Engineer: The target is ribonuclease P protein component 4 from Caldisphaera.

Target sequence: MKRNKLKKRSKEAKLEDLVIERIEILSNISRIETIHGNYDYSRKLNELIFRLSLKNKVKIPVNIKRSICKNCHVTLIPGVTSTIRVKSQGKFHYLTIKCKECGYIKRIPFHKDNKRY

Starting minibinder sequence: EEKIELVADYDENKLPGKVTIRKESDNTIVFEFPDGLSLRVSYDGFYWIILGYQFAPNSKNIATFVVEDDNGNSQEVTIRKKQ

The two are predicted to dock like this:
Amino acid sequence: MKRNKLKKRSKEAKLEDLVIERIEILSNISRIETIHGNYDYSRKLNELIFRLSLKNKVKIPVNIKRSICKNCHVTLIPGVTSTIRVKSQGKFHYLTIKCKECGYIKRIPFHKDNKRY
Amino acid sequence: EEKIELVADYDENKLPGKVTIRKESDNTIVFEFPDGLSLRVSYDGFYWIILGYQFAPNSKNIATFVVEDDNGNSQEVTIRKKQ
């Protein structure tokens, strides 16, 4: 009987999974279009991903969300549309991700204290 | 069953800040900093993974990093799947 209740909840999760699968398909297309230099189309696909997430109340998978420029919405691909920098000295170490298309910079700090926490 | 093996292309003599690069496993490259901190870069077959962030791969499965010191000296390091 407990399994039947889980199957009903799994039905709702199955619908969420279908929306997520759709988001993943769009993200893959956006990546391909970005590699081909079709940045405006890439942005439109990623904006559709945001609209699908909002409309269906489904969180965008974090890996996809982080692959989209927060400012211009192009798909971020290291060496194509983004530059990743690593600072090698001092107490403050950053991974910086710069969008080459709009100049937006995301900084992700890391240091020894983060490993302990 | 696809086997992932990464290599890093860089000039060892031009790495700024006394950073060293080593292979921790077939799918993980490590940047080691002189203060004992390390930065792991891995590829899981779908995404590049750095500090828990995932980055979309290009068609060649290449990820390019710029290692920089406080004086503005830098080198590009390319991490790719070994062919």

Analyst: All the structures and binding effects we discuss are computed predictions, and none is a measurement.

Engineer: The first candidate is A56L. In the starting binder, Ala56 sits in a loop against the target's Arg31. What does leucine do there?

Analyst: It is predicted to bind better. Leu56 keeps the contact with target Arg31 and extends to Ser67 and Ile77, probably covering surface that alanine is too short to reach. This candidate becomes the reference, the design on which further replacements are made and against which they are judged.

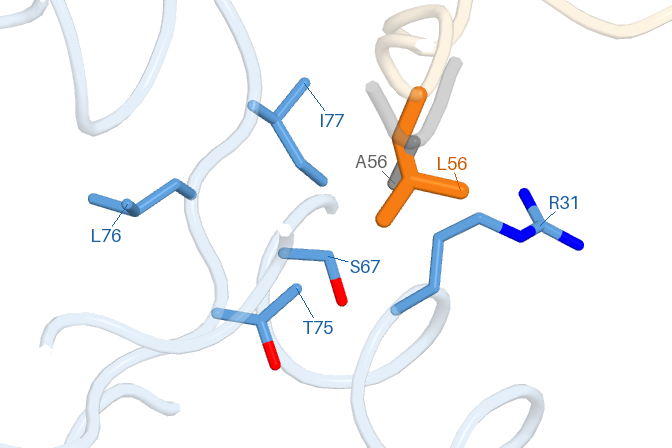
A56L beside target Arg31, Ser67 and Ile77, with the old side chain gray, the new one orange and target residues blue. These views use one predicted model apiece and draw its polar contacts as dashes; the discussion ignores those that don't recur across predictions.

Engineer: Next come F33Q, S38L, L51Y and V66E together. The binder's Phe33 touches target Val86, Ser88 and His93, Ser38 has no steady partner, and Leu51 meets target Leu95 and Phe110. Binder Val66 rests on target Arg85 and pairs its backbone with Ile84 and Val86.

Analyst: The set is predicted to be very harmful, and the binder cannot be placed reliably on the target. Trading nonpolar contacts for glutamine and glutamate may contribute, but no single replacement can be blamed.

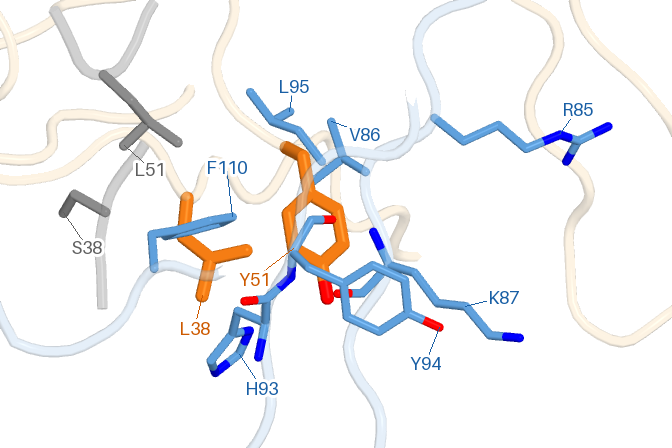
L51Y and S38L, laid onto the reference pose, with target Val86, His93, Leu95 and Phe110.

Engineer: What about N58L? This binder loop asparagine only grazes target Ile35, Ile77, Pro78 and Val80.

Analyst: That candidate is predicted to bind worse. Leu58 merely brushes target Ile77, Pro78, Gly79 and Val80, so it gains no firm packing. Such faint contacts don't explain the decline.

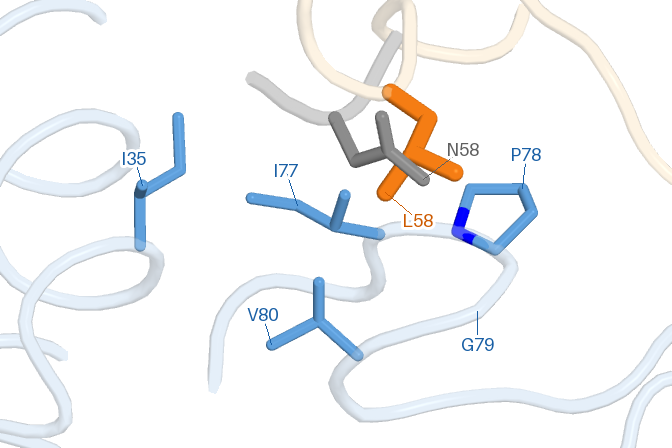
N58L near target Ile35, Ile77, Pro78 and Val80.

Engineer: L56P puts proline in place of the binder leucine lying against target Arg31, Ser67 and Ile77. How does it fare?

Analyst: Proline is predicted to be harmful. Of those target residues it reaches only Arg31. The smaller footprint is a likely cause, and the ring may also constrain the loop.

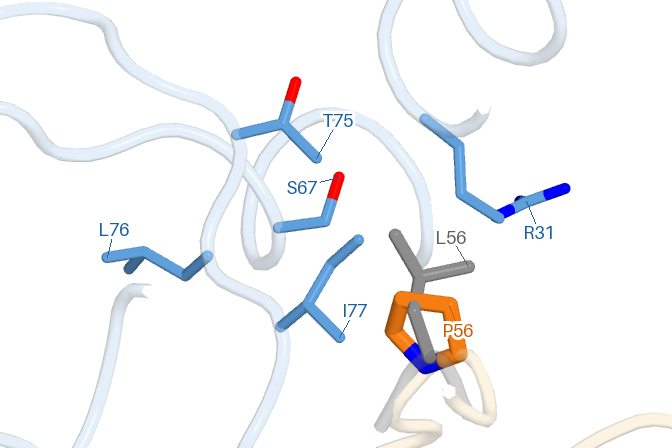
L56P with target Arg31, Ser67 and Ile77.

Engineer: And F55V? On the binder's sixth strand, Phe55 nestles among target Pro78, Ile84 and Ile97.

Analyst: With valine, the design is predicted to bind far worse, and no dependable bound arrangement emerges. Valine is also nonpolar and suits a strand, so the result suggests that this hydrophobic patch needs the size and shape of the phenyl ring.

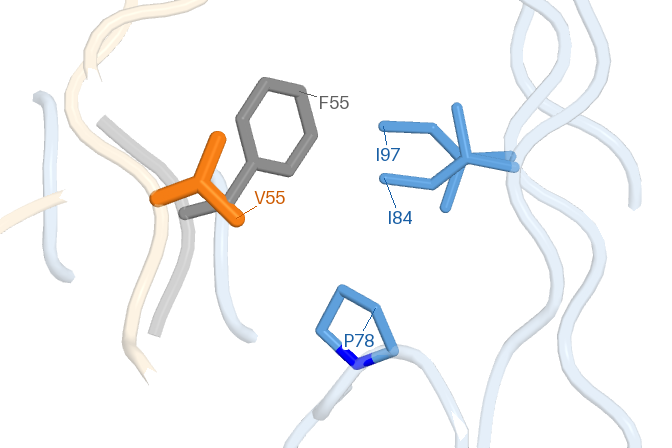
F55V among target Pro78, Ile84 and Ile97.

Engineer: L39I moves a branch point on the binder's fourth strand, where Leu39 touches target Val86 and Phe110. Does that matter?

Analyst: It is predicted to be harmless, with no gain, so the reference keeps leucine. Ile39 holds on to target Phe110 but loses Val86, a contact that seems dispensable from this position.

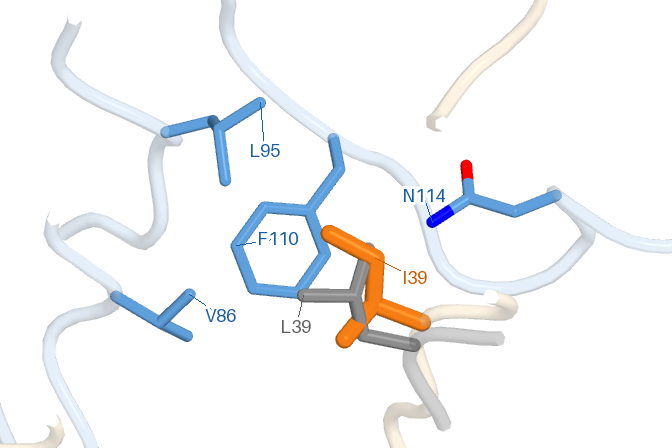
L39I beside target Val86, Leu95 and Phe110.

Engineer: How about Y53W? The binder's Tyr53, on the sixth strand, lies against target Arg66 and Ile108.

Analyst: The candidate is predicted to bind about as well as the reference. Trp53 keeps both partners and adds target Lys106, but the extra contact apparently brings little. Tyrosine stays.

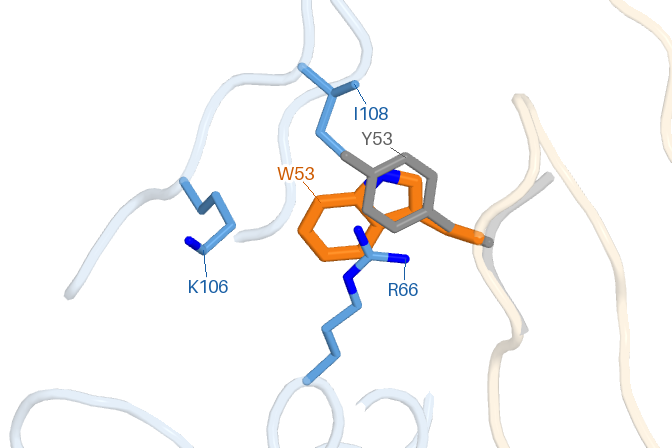
Y53W with target Arg66, Lys106 and Ile108.

Engineer: D70Q removes a charge from a binder loop. Asp70 touches target Gln89 and hydrogen-bonds to the backbone of Gly90.

Analyst: This one is predicted to be neutral and is not kept. Gln70 still meets target Gln89, and both it and binder Glu68 form backbone hydrogen bonds with target Ser88. These may offset the lost bond.

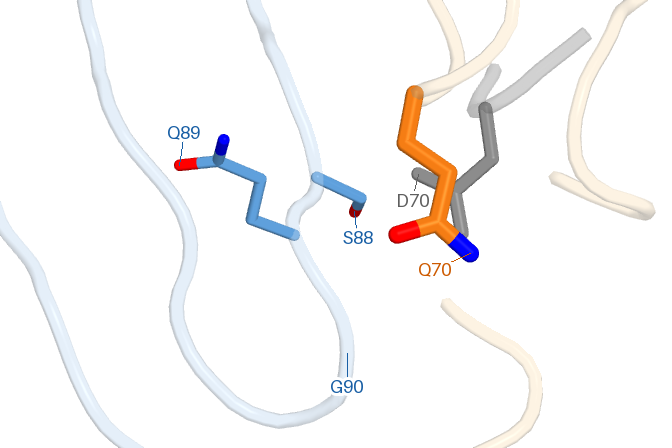
D70Q alongside target Ser88, Gln89 and Gly90.

Engineer: What does S38T do? Ser38, on the binder's fourth strand, makes no consistent contact with the target.

Analyst: Predicted binding is essentially unchanged, so serine remains. Thr38 just skims target Phe110, as might be expected of a peripheral position. Elsewhere, contacts with target Ser88 appear and the bond to Gly90 goes, with no evident net effect.

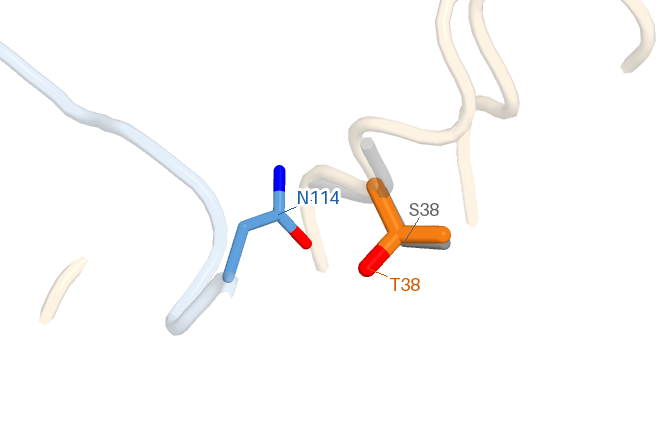
S38T near target Asn114.

Engineer: Now take L39D, R40Y, F65I and V66D, all on binder strands. Leu39 contacts target Val86 and Phe110, Arg40 has no steady partner, and Phe65 touches target Ile84. Val66 runs along the target strand from Ile84 to Val86.

Analyst: This combination is predicted to bind far worse, leaving no trustworthy picture of the complex. The aspartates are plausible culprits, since their charge is costly to bury and they favor strands poorly, but the individual effects are not separated.

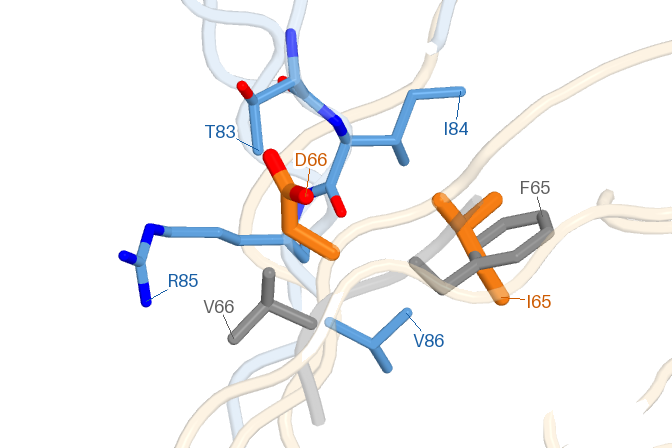
V66D and F65I, laid onto the reference pose, beside target Thr83, Ile84, Arg85 and Val86.

Engineer: L37S puts a small polar residue on the binder's fourth strand, where Leu37 leans on target His93, Phe110 and His111. What follows?

Analyst: Serine is predicted to be harmless, though it is not adopted. It hydrogen-bonds to target His93 and touches Lys112, which may make up for the packing that leucine provides.

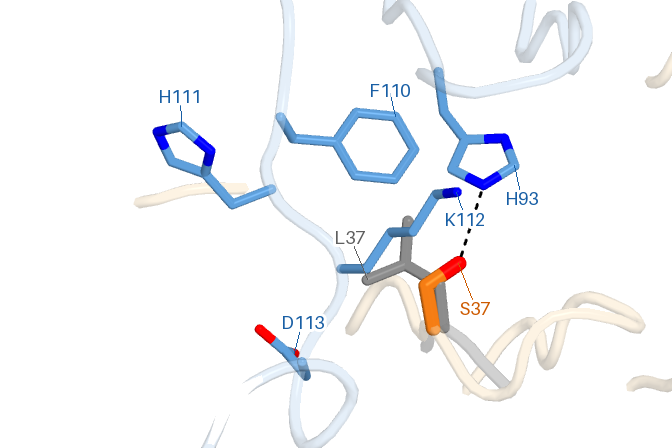
L37S with target His93, Phe110, His111 and Lys112.

Engineer: And N58S, shortening the binder asparagine that brushes target Ile35, Ile77, Pro78 and Val80?

Analyst: It is predicted to bind much the same, and the reference stands. Ser58 lightly touches target Ile77 and Val80. Given the leucine result, this loop position may prefer a small polar residue, perhaps because it is largely exposed.

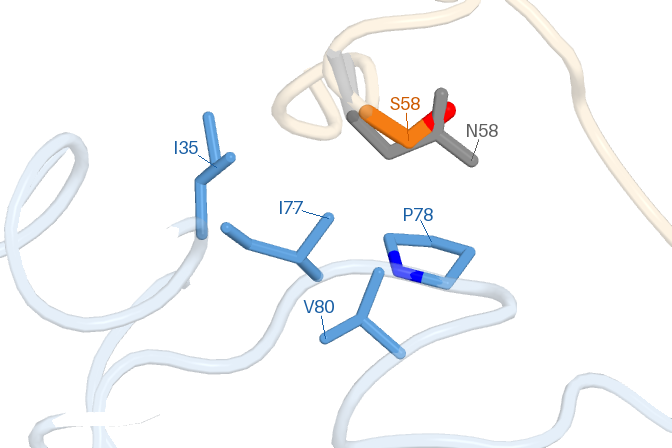
N58S near target Ile35, Ile77, Pro78 and Val80.

Engineer: Another candidate combines L39W, Y47T, F55W and V66Q. In the binder, Leu39 meets target Val86 and Phe110, and the loop residue Tyr47 hydrogen-bonds to target Asn63. Phe55 sits on target Pro78, Ile84 and Ile97, while Val66 pairs with target Ile84 and Val86.

Analyst: Together they are predicted to be very harmful, and the binder's placement becomes uncertain. Two tryptophans could overcrowd the hydrophobic face, although either polar replacement could also contribute.

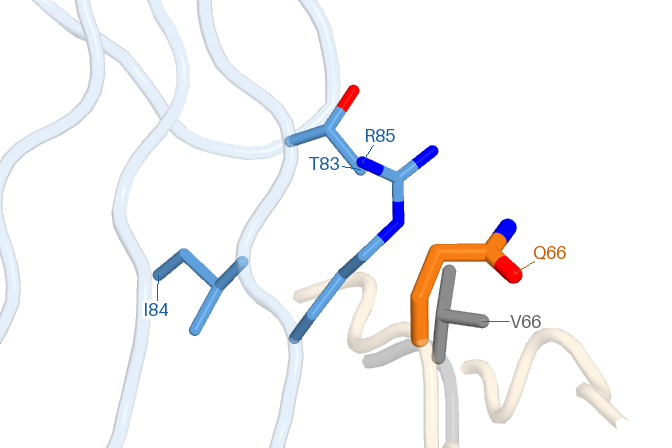
V66Q beside target Thr83, Ile84 and Arg85.

Engineer: What about L56K, a long charged side chain where the binder's leucine contacts target Arg31, Ser67 and Ile77?

Analyst: The lysine version is predicted to bind worse. Lys56 retains only target Arg31, and binder Tyr47 loses its bond to target Asn63. As with proline, reduced packing is a likely reason, possibly compounded by placing two positive charges together.

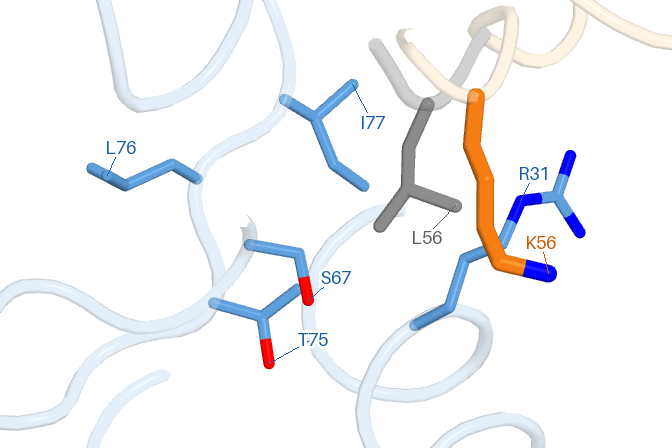
L56K with target Arg31, Ser67 and Ile77.

Engineer: Suppose L56K comes with K3A, Y53I and N58S. Binder Leu56 has those same partners, and Lys3, in a loop, has no steady ones. Tyr53 touches target Arg66 and Ile108, and Asn58 grazes the target around Ile77.

Analyst: This candidate is predicted to bind worse than the reference. Here Lys56 hydrogen-bonds to target Ser27 and touches Arg31, Ser67 and Thr75, yet still misses Ile77. In the binder, Ile53 keeps tyrosine's partners, Ser58 stays marginal and Ala3 stays clear of the target. Losing Leu56 could account for the result, though the other replacements may play a part.

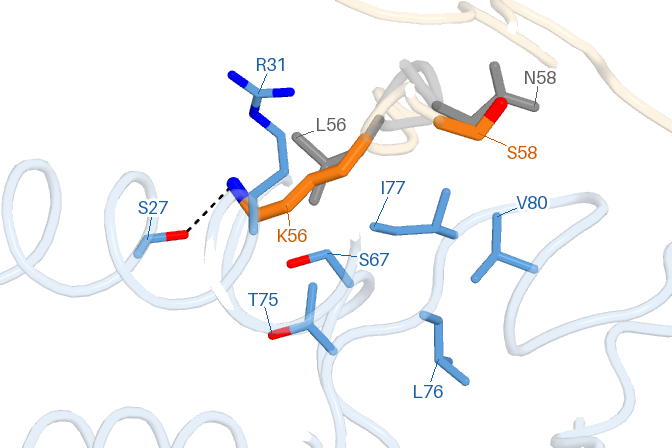
L56K and N58S with target Ser27, Arg31, Ser67, Thr75, Ile77 and Val80.

Engineer: A63L enlarges an alanine on the binder's seventh strand that has no stable target contact. What happens?

Analyst: It is predicted to bind far better and becomes the reference, carrying A56L with it. Leu63 reaches target Pro78, which binder Phe55 also touches, so it probably extends that hydrophobic cluster. Elsewhere, binder Leu51 gains target Ile108 and binder Glu68 pairs with the backbone of target Ser88, while the bond to target Gly90 is lost.

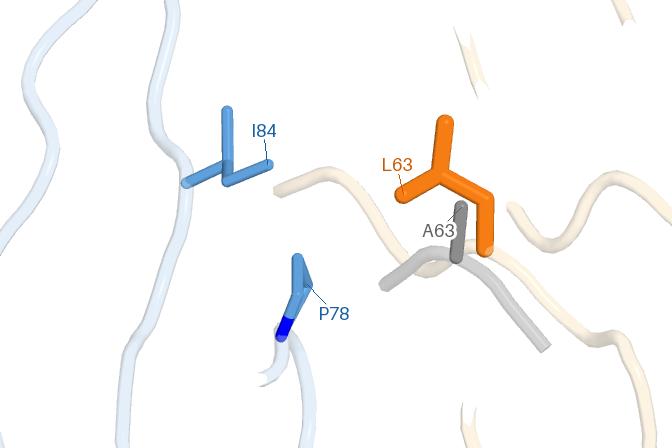
A63L beside target Pro78 and Ile84.

Engineer: On this new reference, L56A restores the starting residue. Binder Leu56 is still touching target Arg31, Ser67 and Ile77.

Analyst: Going back is predicted to be harmful. Ala56 reaches only target Arg31, and the binder's Phe46 and Tyr47 lose their respective contacts with target Arg31 and Asn63. Leucine's longer nonpolar reach again appears useful, and it stays in the reference.

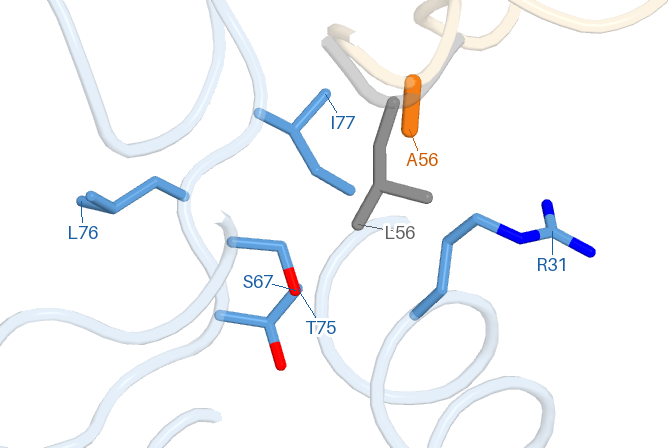
L56A with target Arg31, Ser67 and Ile77.

Engineer: What if L56A is joined by L37A, F65I and V66I? Binder Leu56 has the contacts just described, and Leu37 touches target His93, Phe110, His111 and Lys112. Phe65 lies on target Ile84 and Val86, while binder Val66 pairs with their backbones and touches target Arg85.

Analyst: The combination is predicted to be helpful, and all four replacements are carried forward. Ala37 keeps only target His93, Ala56 only target Arg31, and Ile65 only target Ile84. Ile66 preserves valine's contacts, and binder Gln54 now hydrogen-bonds to target Asn63 as Tyr47 lets go. Since L56A alone is predicted to be harmful, the other three seem to outweigh it as a group. None can be singled out, and the mostly reduced contacts don't explain the gain.

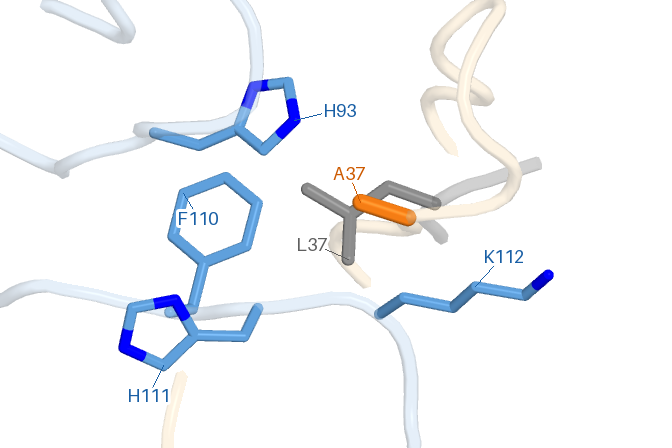
L37A with target His93, Phe110, His111 and Lys112.

Engineer: Which design comes out best overall?

Analyst: That one, which is predicted to bind far better than the start. It differs by L37A, A63L, F65I and V66I, with position 56 back at alanine.

Final sequence: EEKIELVADYDENKLPGKVTIRKESDNTIVFEFPDGASLRVSYDGFYWIILGYQFAPNSKNILTIIVEDDNGNSQEVTIRKKQ

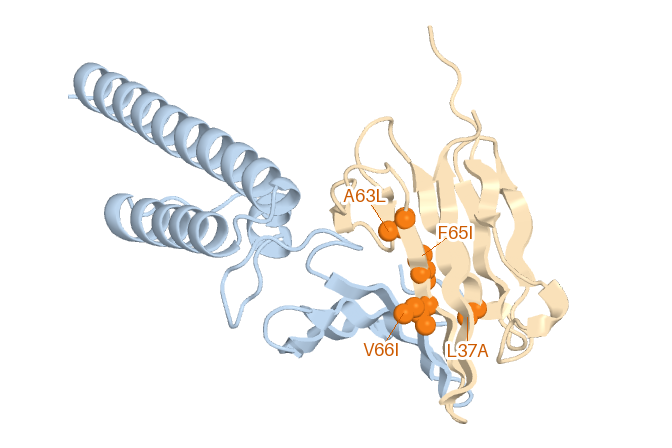
The whole final complex, with the target pale blue, the binder pale orange and side chains that differ from the start as orange spheres.

Engineer: So what does this target want from a binder?

Analyst: The predictions favor a paired strand backed by a hydrophobic face. Binder positions 66 and 68 make backbone bonds to target Ile84 and Val86, with valine or isoleucine at 66 and Glu68 forming a salt bridge to target Arg85. The clearest side-chain preferences are phenylalanine at 55 and leucine at 63, both around target Pro78. The binder's nonpolar Phe33, Leu39 and Leu51 together cover target Val86, Leu95 and Phe110.

Taken alone, binder position 56 favors leucine over alanine, proline or lysine, although the best design manages without it. There is latitude for small residues at 37, isoleucine at 39, tryptophan at 53 and glutamine at 70. The predictions argue against shrinking Phe55 to valine or putting leucine at 58. They also disfavor combinations that put charged or polar residues at binder positions 33, 39 or 66, though that evidence comes only from grouped replacements.